Biochemist: The target is the InsJ-like helix-turn-helix domain-containing protein of insertion element IS150, from Bacillaceae.

Target sequence: MAKFSSKEKIQAVKRYLDGTESGKTIAKSIGVNPSVLREWIRRYESSGEKAFEKCYTFYPAQYKLDVLYYMNEHGTSIRETAALFNIPCYETLRKWKIAYETGGLDALQSKKKGRPP

Starting minibinder: SPNRGGLSRRERRRLEMRLEALTIIHRFLQRVMPYRYERLRRVLEELERGAGGRRREELEEELAEILEELEFLSEEWEENTREMIEVIRRLLA

Predicted structure:
Amino acid sequence: MAKFSSKEKIQAVKRYLDGTESGKTIAKSIGVNPSVLREWIRRYESSGEKAFEKCYTFYPAQYKLDVLYYMNEHGTSIRETAALFNIPCYETLRKWKIAYETGGLDALQSKKKGRPP
Amino acid sequence: SPNRGGLSRRERRRLEMRLEALTIIHRFLQRVMPYRYERLRRVLEELERGAGGRRREELEEELAEILEELEFLSEEWEENTREMIEVIRRLLA
């Protein structure tokens, strides 16, 4: 039932990094398995706050195209479009737009991981 | 505009645009969720088979990641569905 936003995860990691509480104490207080908090800490140490936004960047190329087509068809701004589609950083959408304009659908393909979509 | 109890043309257009966006989001969710469920199933099977030591720790870390992704996607699915129902009901009223 508990849901953790990116902000809440970062806050928990920052509590740990402040050095006044153990990871086990923090995990217990917020209701997560210590291994979950440990993973959040690892992600934060690797990439800072950006680590928690990366979970939202594995979008299929067709979805990116559908969003760009919507934006063009309705004349919504990049910021407005990102909000409509729950894209946390509008810069992600700007990158899709530039990629499509320079390399078409092929440029929208994700090459991030070897895992299938 | 007159109080007729129906939607203005502007309000109808706005709801139609919103429904289109919600439909695009729904297609995205349909495309990406099956892989996560399959990966979850595999990790749980390996844990049930008694992986220990370092392998168990690796599986638990992967499980945490999968659960986080599924939690995010399932909440987006629920919210998207609820909003689609509301928008459709308003368009039909």

How does the binder sit?

Structural biologist: Its first helix makes most of the contacts. Binder A21, I24, I25 and F28 cover a largely aromatic surface formed by target Y59, P60, Y63, Y70 and F85. The second helix reaches a target loop around Y56 and F58. All the structures and effects we discuss are computed predictions, plausible but unconfirmed by measurement.

Biochemist: What does E76->D do in the second helix?

Structural biologist: It is predicted to be helpful, and gives us a new working design. Glutamate hydrogen-bonds to target N86, whereas aspartate forms a salt bridge with target K54 and a hydrogen bond to Y56. The binder shifts, bringing its F28 against target Y56 too. The shorter acid seems to suit this loop better.

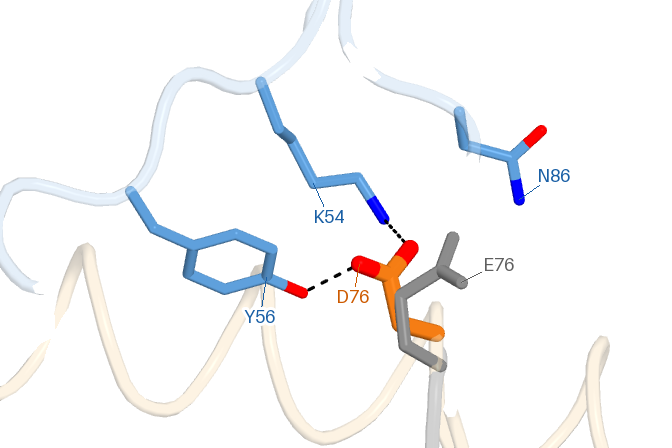
E76->D, with the old side chain gray, the new one orange, and target K54, Y56 and N86 blue. Dashes in these pictures mark polar contacts in a single prediction; only those that persist from model to model count as bonds in the text.

Biochemist: And I25->V together with F72->D?

Structural biologist: A predicted loss, so neither stays. Valine in the first helix still touches target F85. In the second, aspartate contacts target Y56 and adds a backbone hydrogen bond, but loses the ring's contact with target K54. Reduced hydrophobic packing could be responsible at either position.

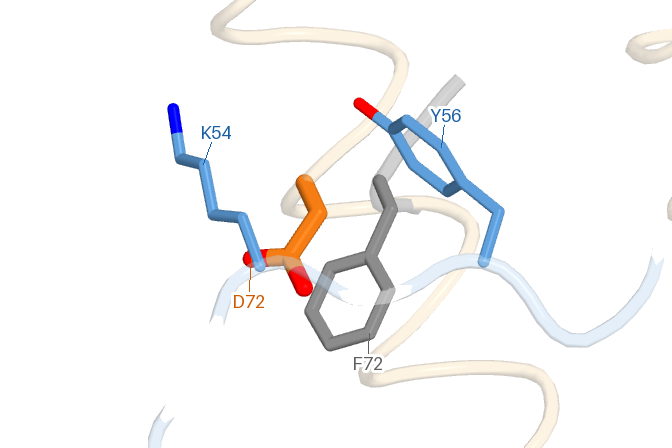
F72->D beside target K54 and Y56.

Biochemist: What about E75->D?

Structural biologist: It is predicted to be harmless, with no benefit, and is not kept. Neither acid at this second-helix position holds a lasting contact with the target here.

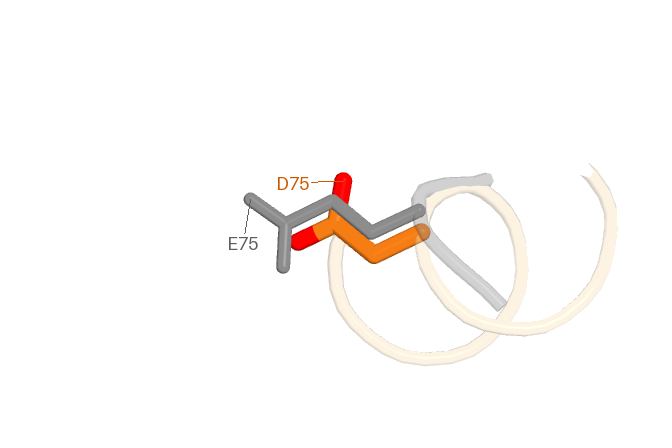
E75->D, with the old binder overlaid on the new pose and no target residue near enough to draw.

Biochemist: How do E69->Q and L73->A fare in that helix?

Structural biologist: They bring a predicted gain, and both join the working design. Glutamate hydrogen-bonds to target T57; glutamine keeps that bond, adds bonds to the backbone of C55 and T57, and lies against Y56 and T57. Its amide can donate as well as accept hydrogen bonds, which may suit an exposed loop. Alanine trades leucine's packing against target Y56 for a backbone hydrogen bond. The credit cannot be divided between the mutations.

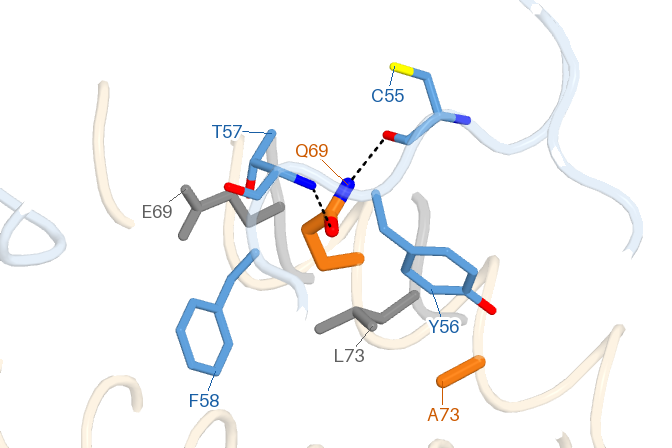
E69->Q and L73->A with target C55, Y56, T57 and F58.

Biochemist: In the first helix, what of M17->E with R31->E?

Structural biologist: The predicted loss is large, and the pair is dropped. Methionine rests against target H74, with a backbone hydrogen bond to Y70, and arginine leans on target P60. With both glutamates, the binder cannot be placed reliably. Carboxylates may be poor partners for these rings, though either mutation could be responsible.

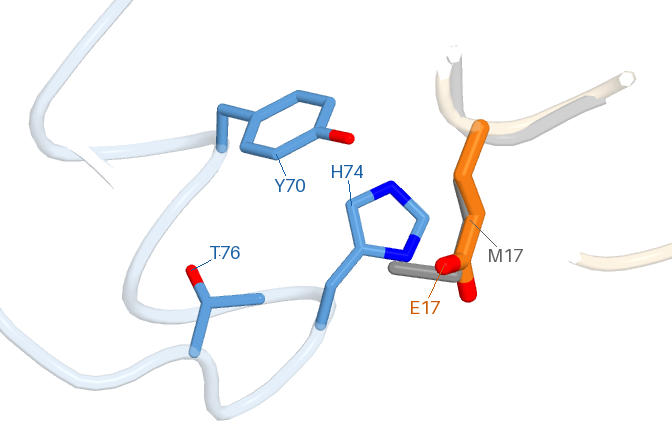
M17->E overlaid on the earlier pose, near target Y70, H74 and T76.

Biochemist: And R31->A alone?

Structural biologist: That is predicted to be neutral, so arginine stays. Alanine gives up the contact with target P60, which suggests that it contributes little.

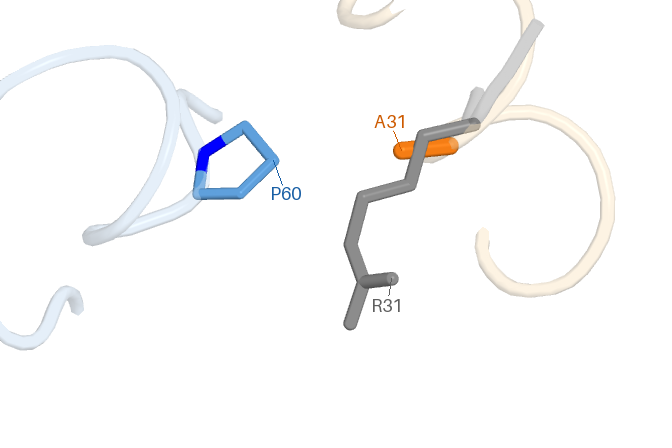
R31->A beside target P60.

Biochemist: What happens with D76->L?

Structural biologist: It is predicted to be very harmful. Leucine can make neither aspartate's salt bridge to target K54 nor its hydrogen bond to Y56, and the binder's placement becomes uncertain. Those polar links probably anchor the second helix, and aspartate remains.

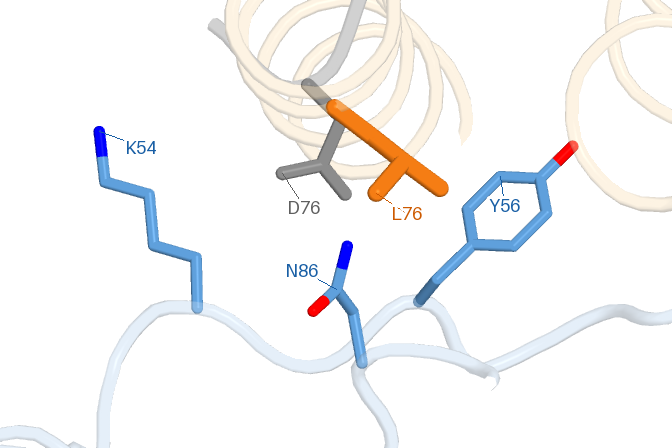
D76->L with target K54, Y56 and N86.

Biochemist: How about M17->F?

Structural biologist: A predicted loss, so it is set aside. Phenylalanine keeps methionine's contacts with target Y70 and H74, so these do not explain the result. Farther along, binder Y35 loses touch with target F58, which may contribute.

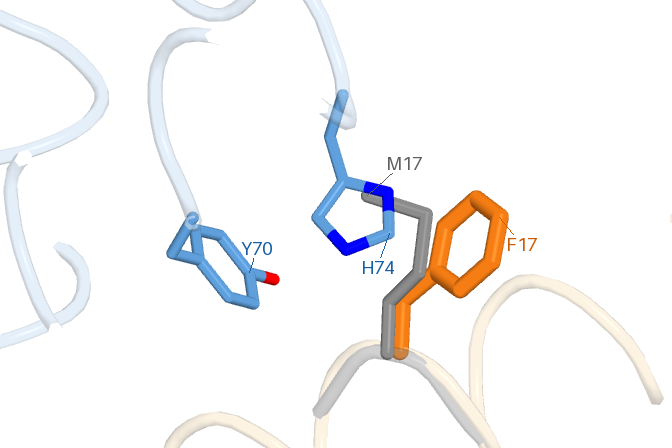
M17->F near target Y70 and H74, with the old binder overlaid on the new pose.

Biochemist: And F28->W, in the same helix?

Structural biologist: This design suffers a large predicted loss and is discarded. Phenylalanine nestles among target Y56, Y59, P60 and Y63. Tryptophan keeps P60 and Y63 but leaves the loop tyrosines for target Q62 and D66, hydrogen-bonding to the latter. The binder shifts, and its A21 parts from target Y70. The bigger ring apparently fits poorly despite the new bond.

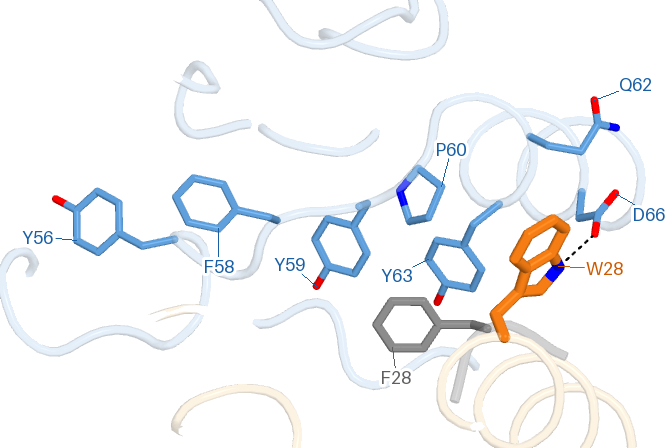
F28->W among target Y56, F58, Y59, P60, Q62, Y63 and D66.

Biochemist: What does the charge reversal R36->E do?

Structural biologist: It is predicted to be harmless, but is not adopted. Arginine, late in the first helix, hydrogen-bonds to target T57, which glutamate only grazes in a shifted pose. Neither that bond nor the positive charge seems essential.

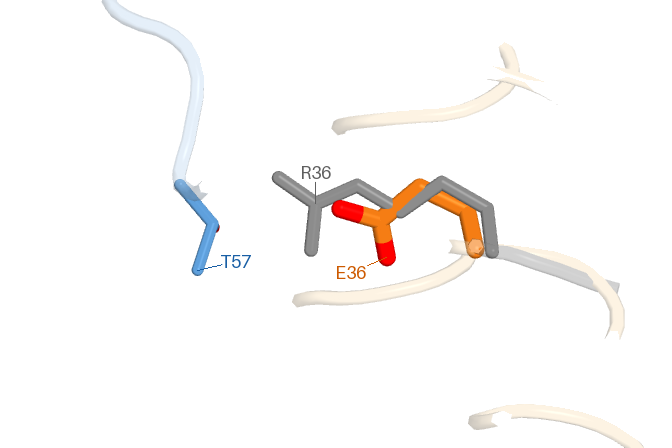
R36->E near target T57, with the old binder overlaid on the new pose.

Biochemist: And I24->Q?

Structural biologist: A large predicted loss, so isoleucine stays. It sits at the heart of the interface, against target Y63, D66, Y70 and F85, while the glutamine design finds no dependable pose. Burying an amide among those rings probably costs hydrogen bonds to water without replacing them.

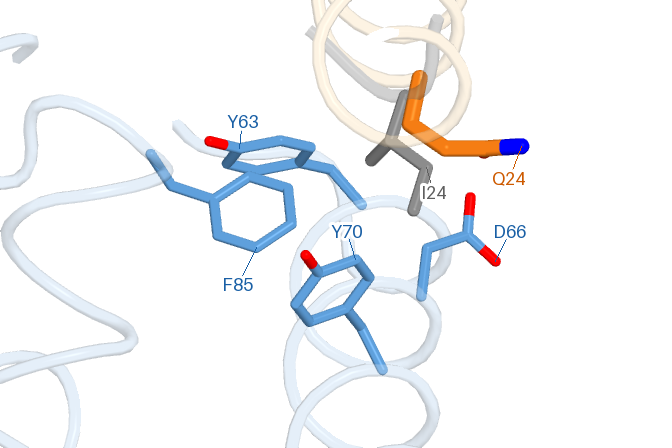
I24->Q overlaid on the earlier pose, with target Y63, D66, Y70 and F85.

Biochemist: How does R36->W fare?

Structural biologist: It is predicted to be helpful and enters the working design. Arginine's hydrogen bond to target T57 gives way to packing against target F58, and binder Q69 also loses a bond to T57. Since glutamate changes little here, the gain likely comes from the indole covering F58, rather than from removing arginine.

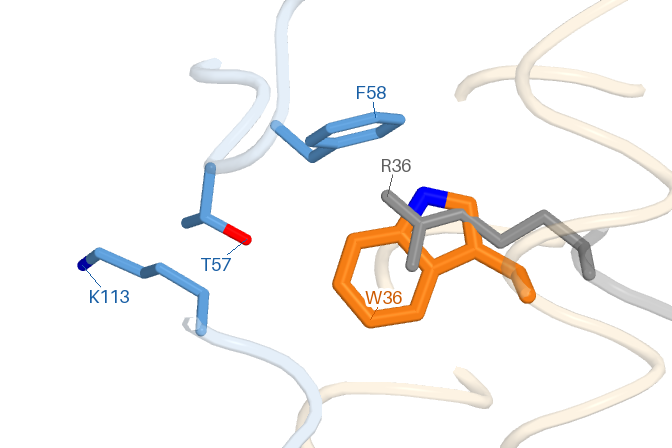
R36->W with target T57, F58 and K113.

Biochemist: What about I24->F with Y35->W?

Structural biologist: Together they are predicted to be very harmful, and neither is retained. Phenylalanine keeps target D66 and F85 but loses isoleucine's contacts with Y63 and Y70. Farther along the first helix, tryptophan meets target F58 as tyrosine does. That points toward a poor fit at 24, although the mutations are not separated.

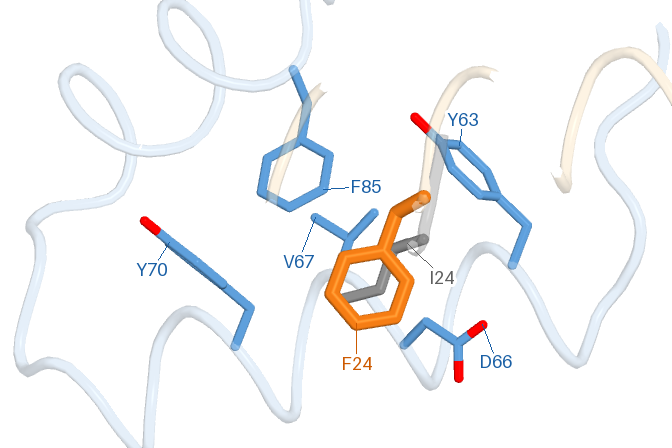
I24->F among target Y63, D66, V67, Y70 and F85.

Biochemist: And R31->L?

Structural biologist: No real change is predicted, and the working design stands. Leucine touches target P60 as arginine does, so that contact appears not to need a charge.

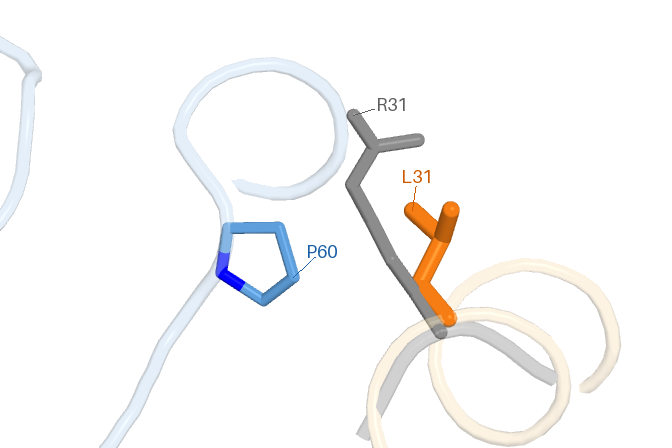
R31->L beside target P60.

Biochemist: What does A21->I do?

Structural biologist: It is predicted to be harmless, though not carried forward. Isoleucine keeps alanine's contacts with target Y70 and F85 and adds L84, while binder M17 loses its backbone hydrogen bond to target Y70. The two effects may cancel.

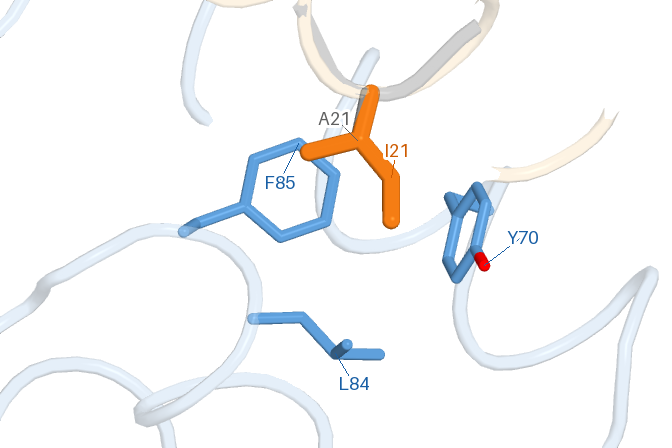
A21->I near target Y70, L84 and F85, with the old binder overlaid on the new pose.

Biochemist: And R18->F, a helical turn earlier?

Structural biologist: The predicted loss is large, so arginine remains. It hydrogen-bonds to the backbone of target L84, which a phenyl ring cannot do, and no convincing complex emerges with the mutation. That bond may pin this end of the helix.

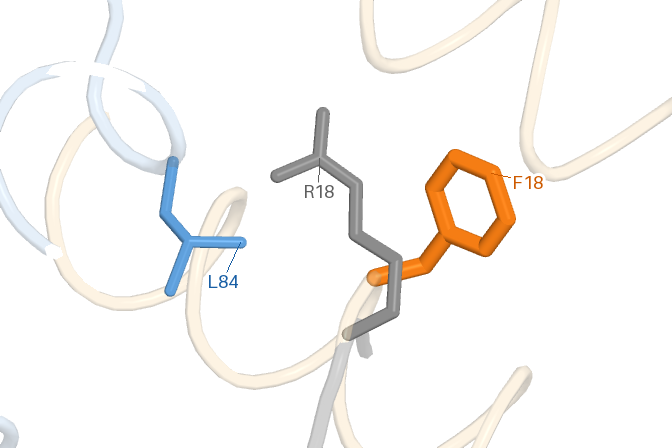
R18->F overlaid on the earlier pose, beside target L84.

Biochemist: How about L29->I with R39->E?

Structural biologist: This first-helix pair is predicted to be neutral and is left out. Leucine only brushes target Y56, and isoleucine makes no lasting contact. Glutamate swaps arginine's hydrogen bond to the backbone of target K113 for a salt bridge with target R115, perhaps an even exchange.

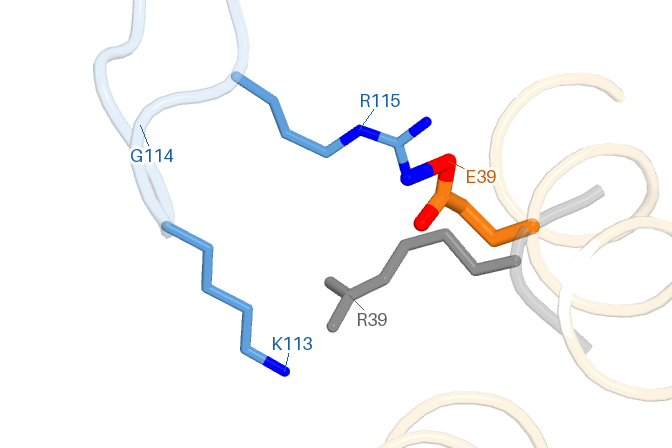
R39->E with target K113, G114 and R115.

Biochemist: And R31->M?

Structural biologist: Neither gain nor loss is predicted, so it is not kept. Methionine retains target P60 and also reaches Q62 and Y63, but extra contact here appears to add little.

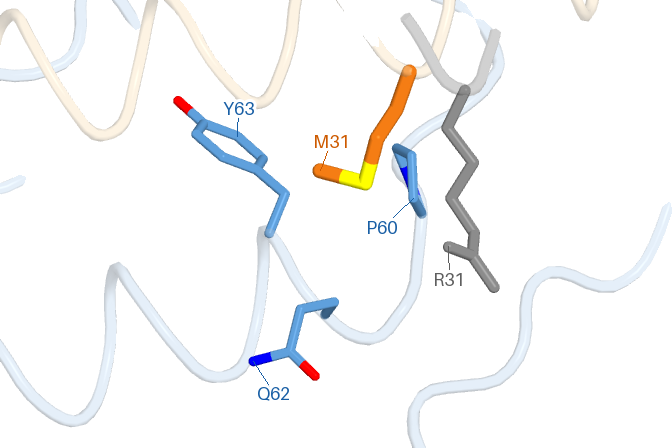
R31->M with target P60, Q62 and Y63.

Biochemist: Which design comes out best overall?

Structural biologist: The one carrying E76->D, E69->Q, L73->A and R36->W, a large predicted gain over the start, with a confidently modelled interface.

Its sequence: SPNRGGLSRRERRRLEMRLEALTIIHRFLQRVMPYWYERLRRVLEELERGAGGRRREELEEELAEILEQLEFASEDWEENTREMIEVIRRLLA

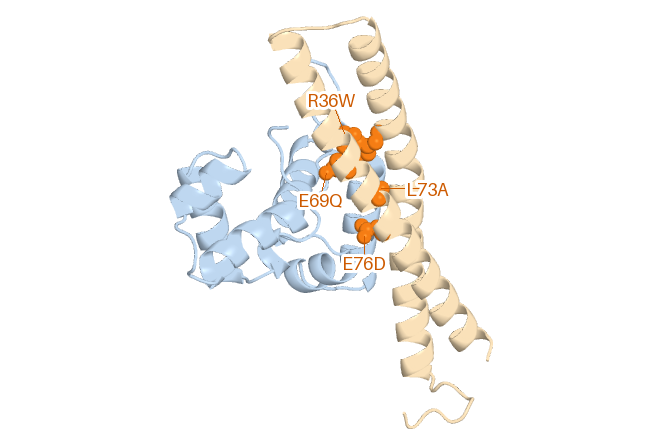
The final complex, with the target pale blue, the binder pale orange and side chains that differ from the start as orange spheres.

Biochemist: So what does this target want from a binder?

Structural biologist: On the binder's first helix, the predictions favor closely fitting hydrophobic residues, I24 and F28, against the target's aromatic surface. Around them they favor a flexible methionine at 17, a hydrogen-bonding arginine at 18, and tryptophan at 36 to cover target F58. On the second helix, they favor aspartate at 76 for target K54 and Y56, and glutamine at 69 together with alanine at 73 along the loop. Binder position 31 accepts several uncharged replacements, and 21 tolerates isoleucine.

They argue against glutamine at 24, a larger ring at 28, phenylalanine at 17, and hydrophobic replacements at 18 or 76. Also disfavored, though only as pairs, are acids at 17 and 31, valine at 25 with aspartate at 72, and phenylalanine at 24 with tryptophan at 35.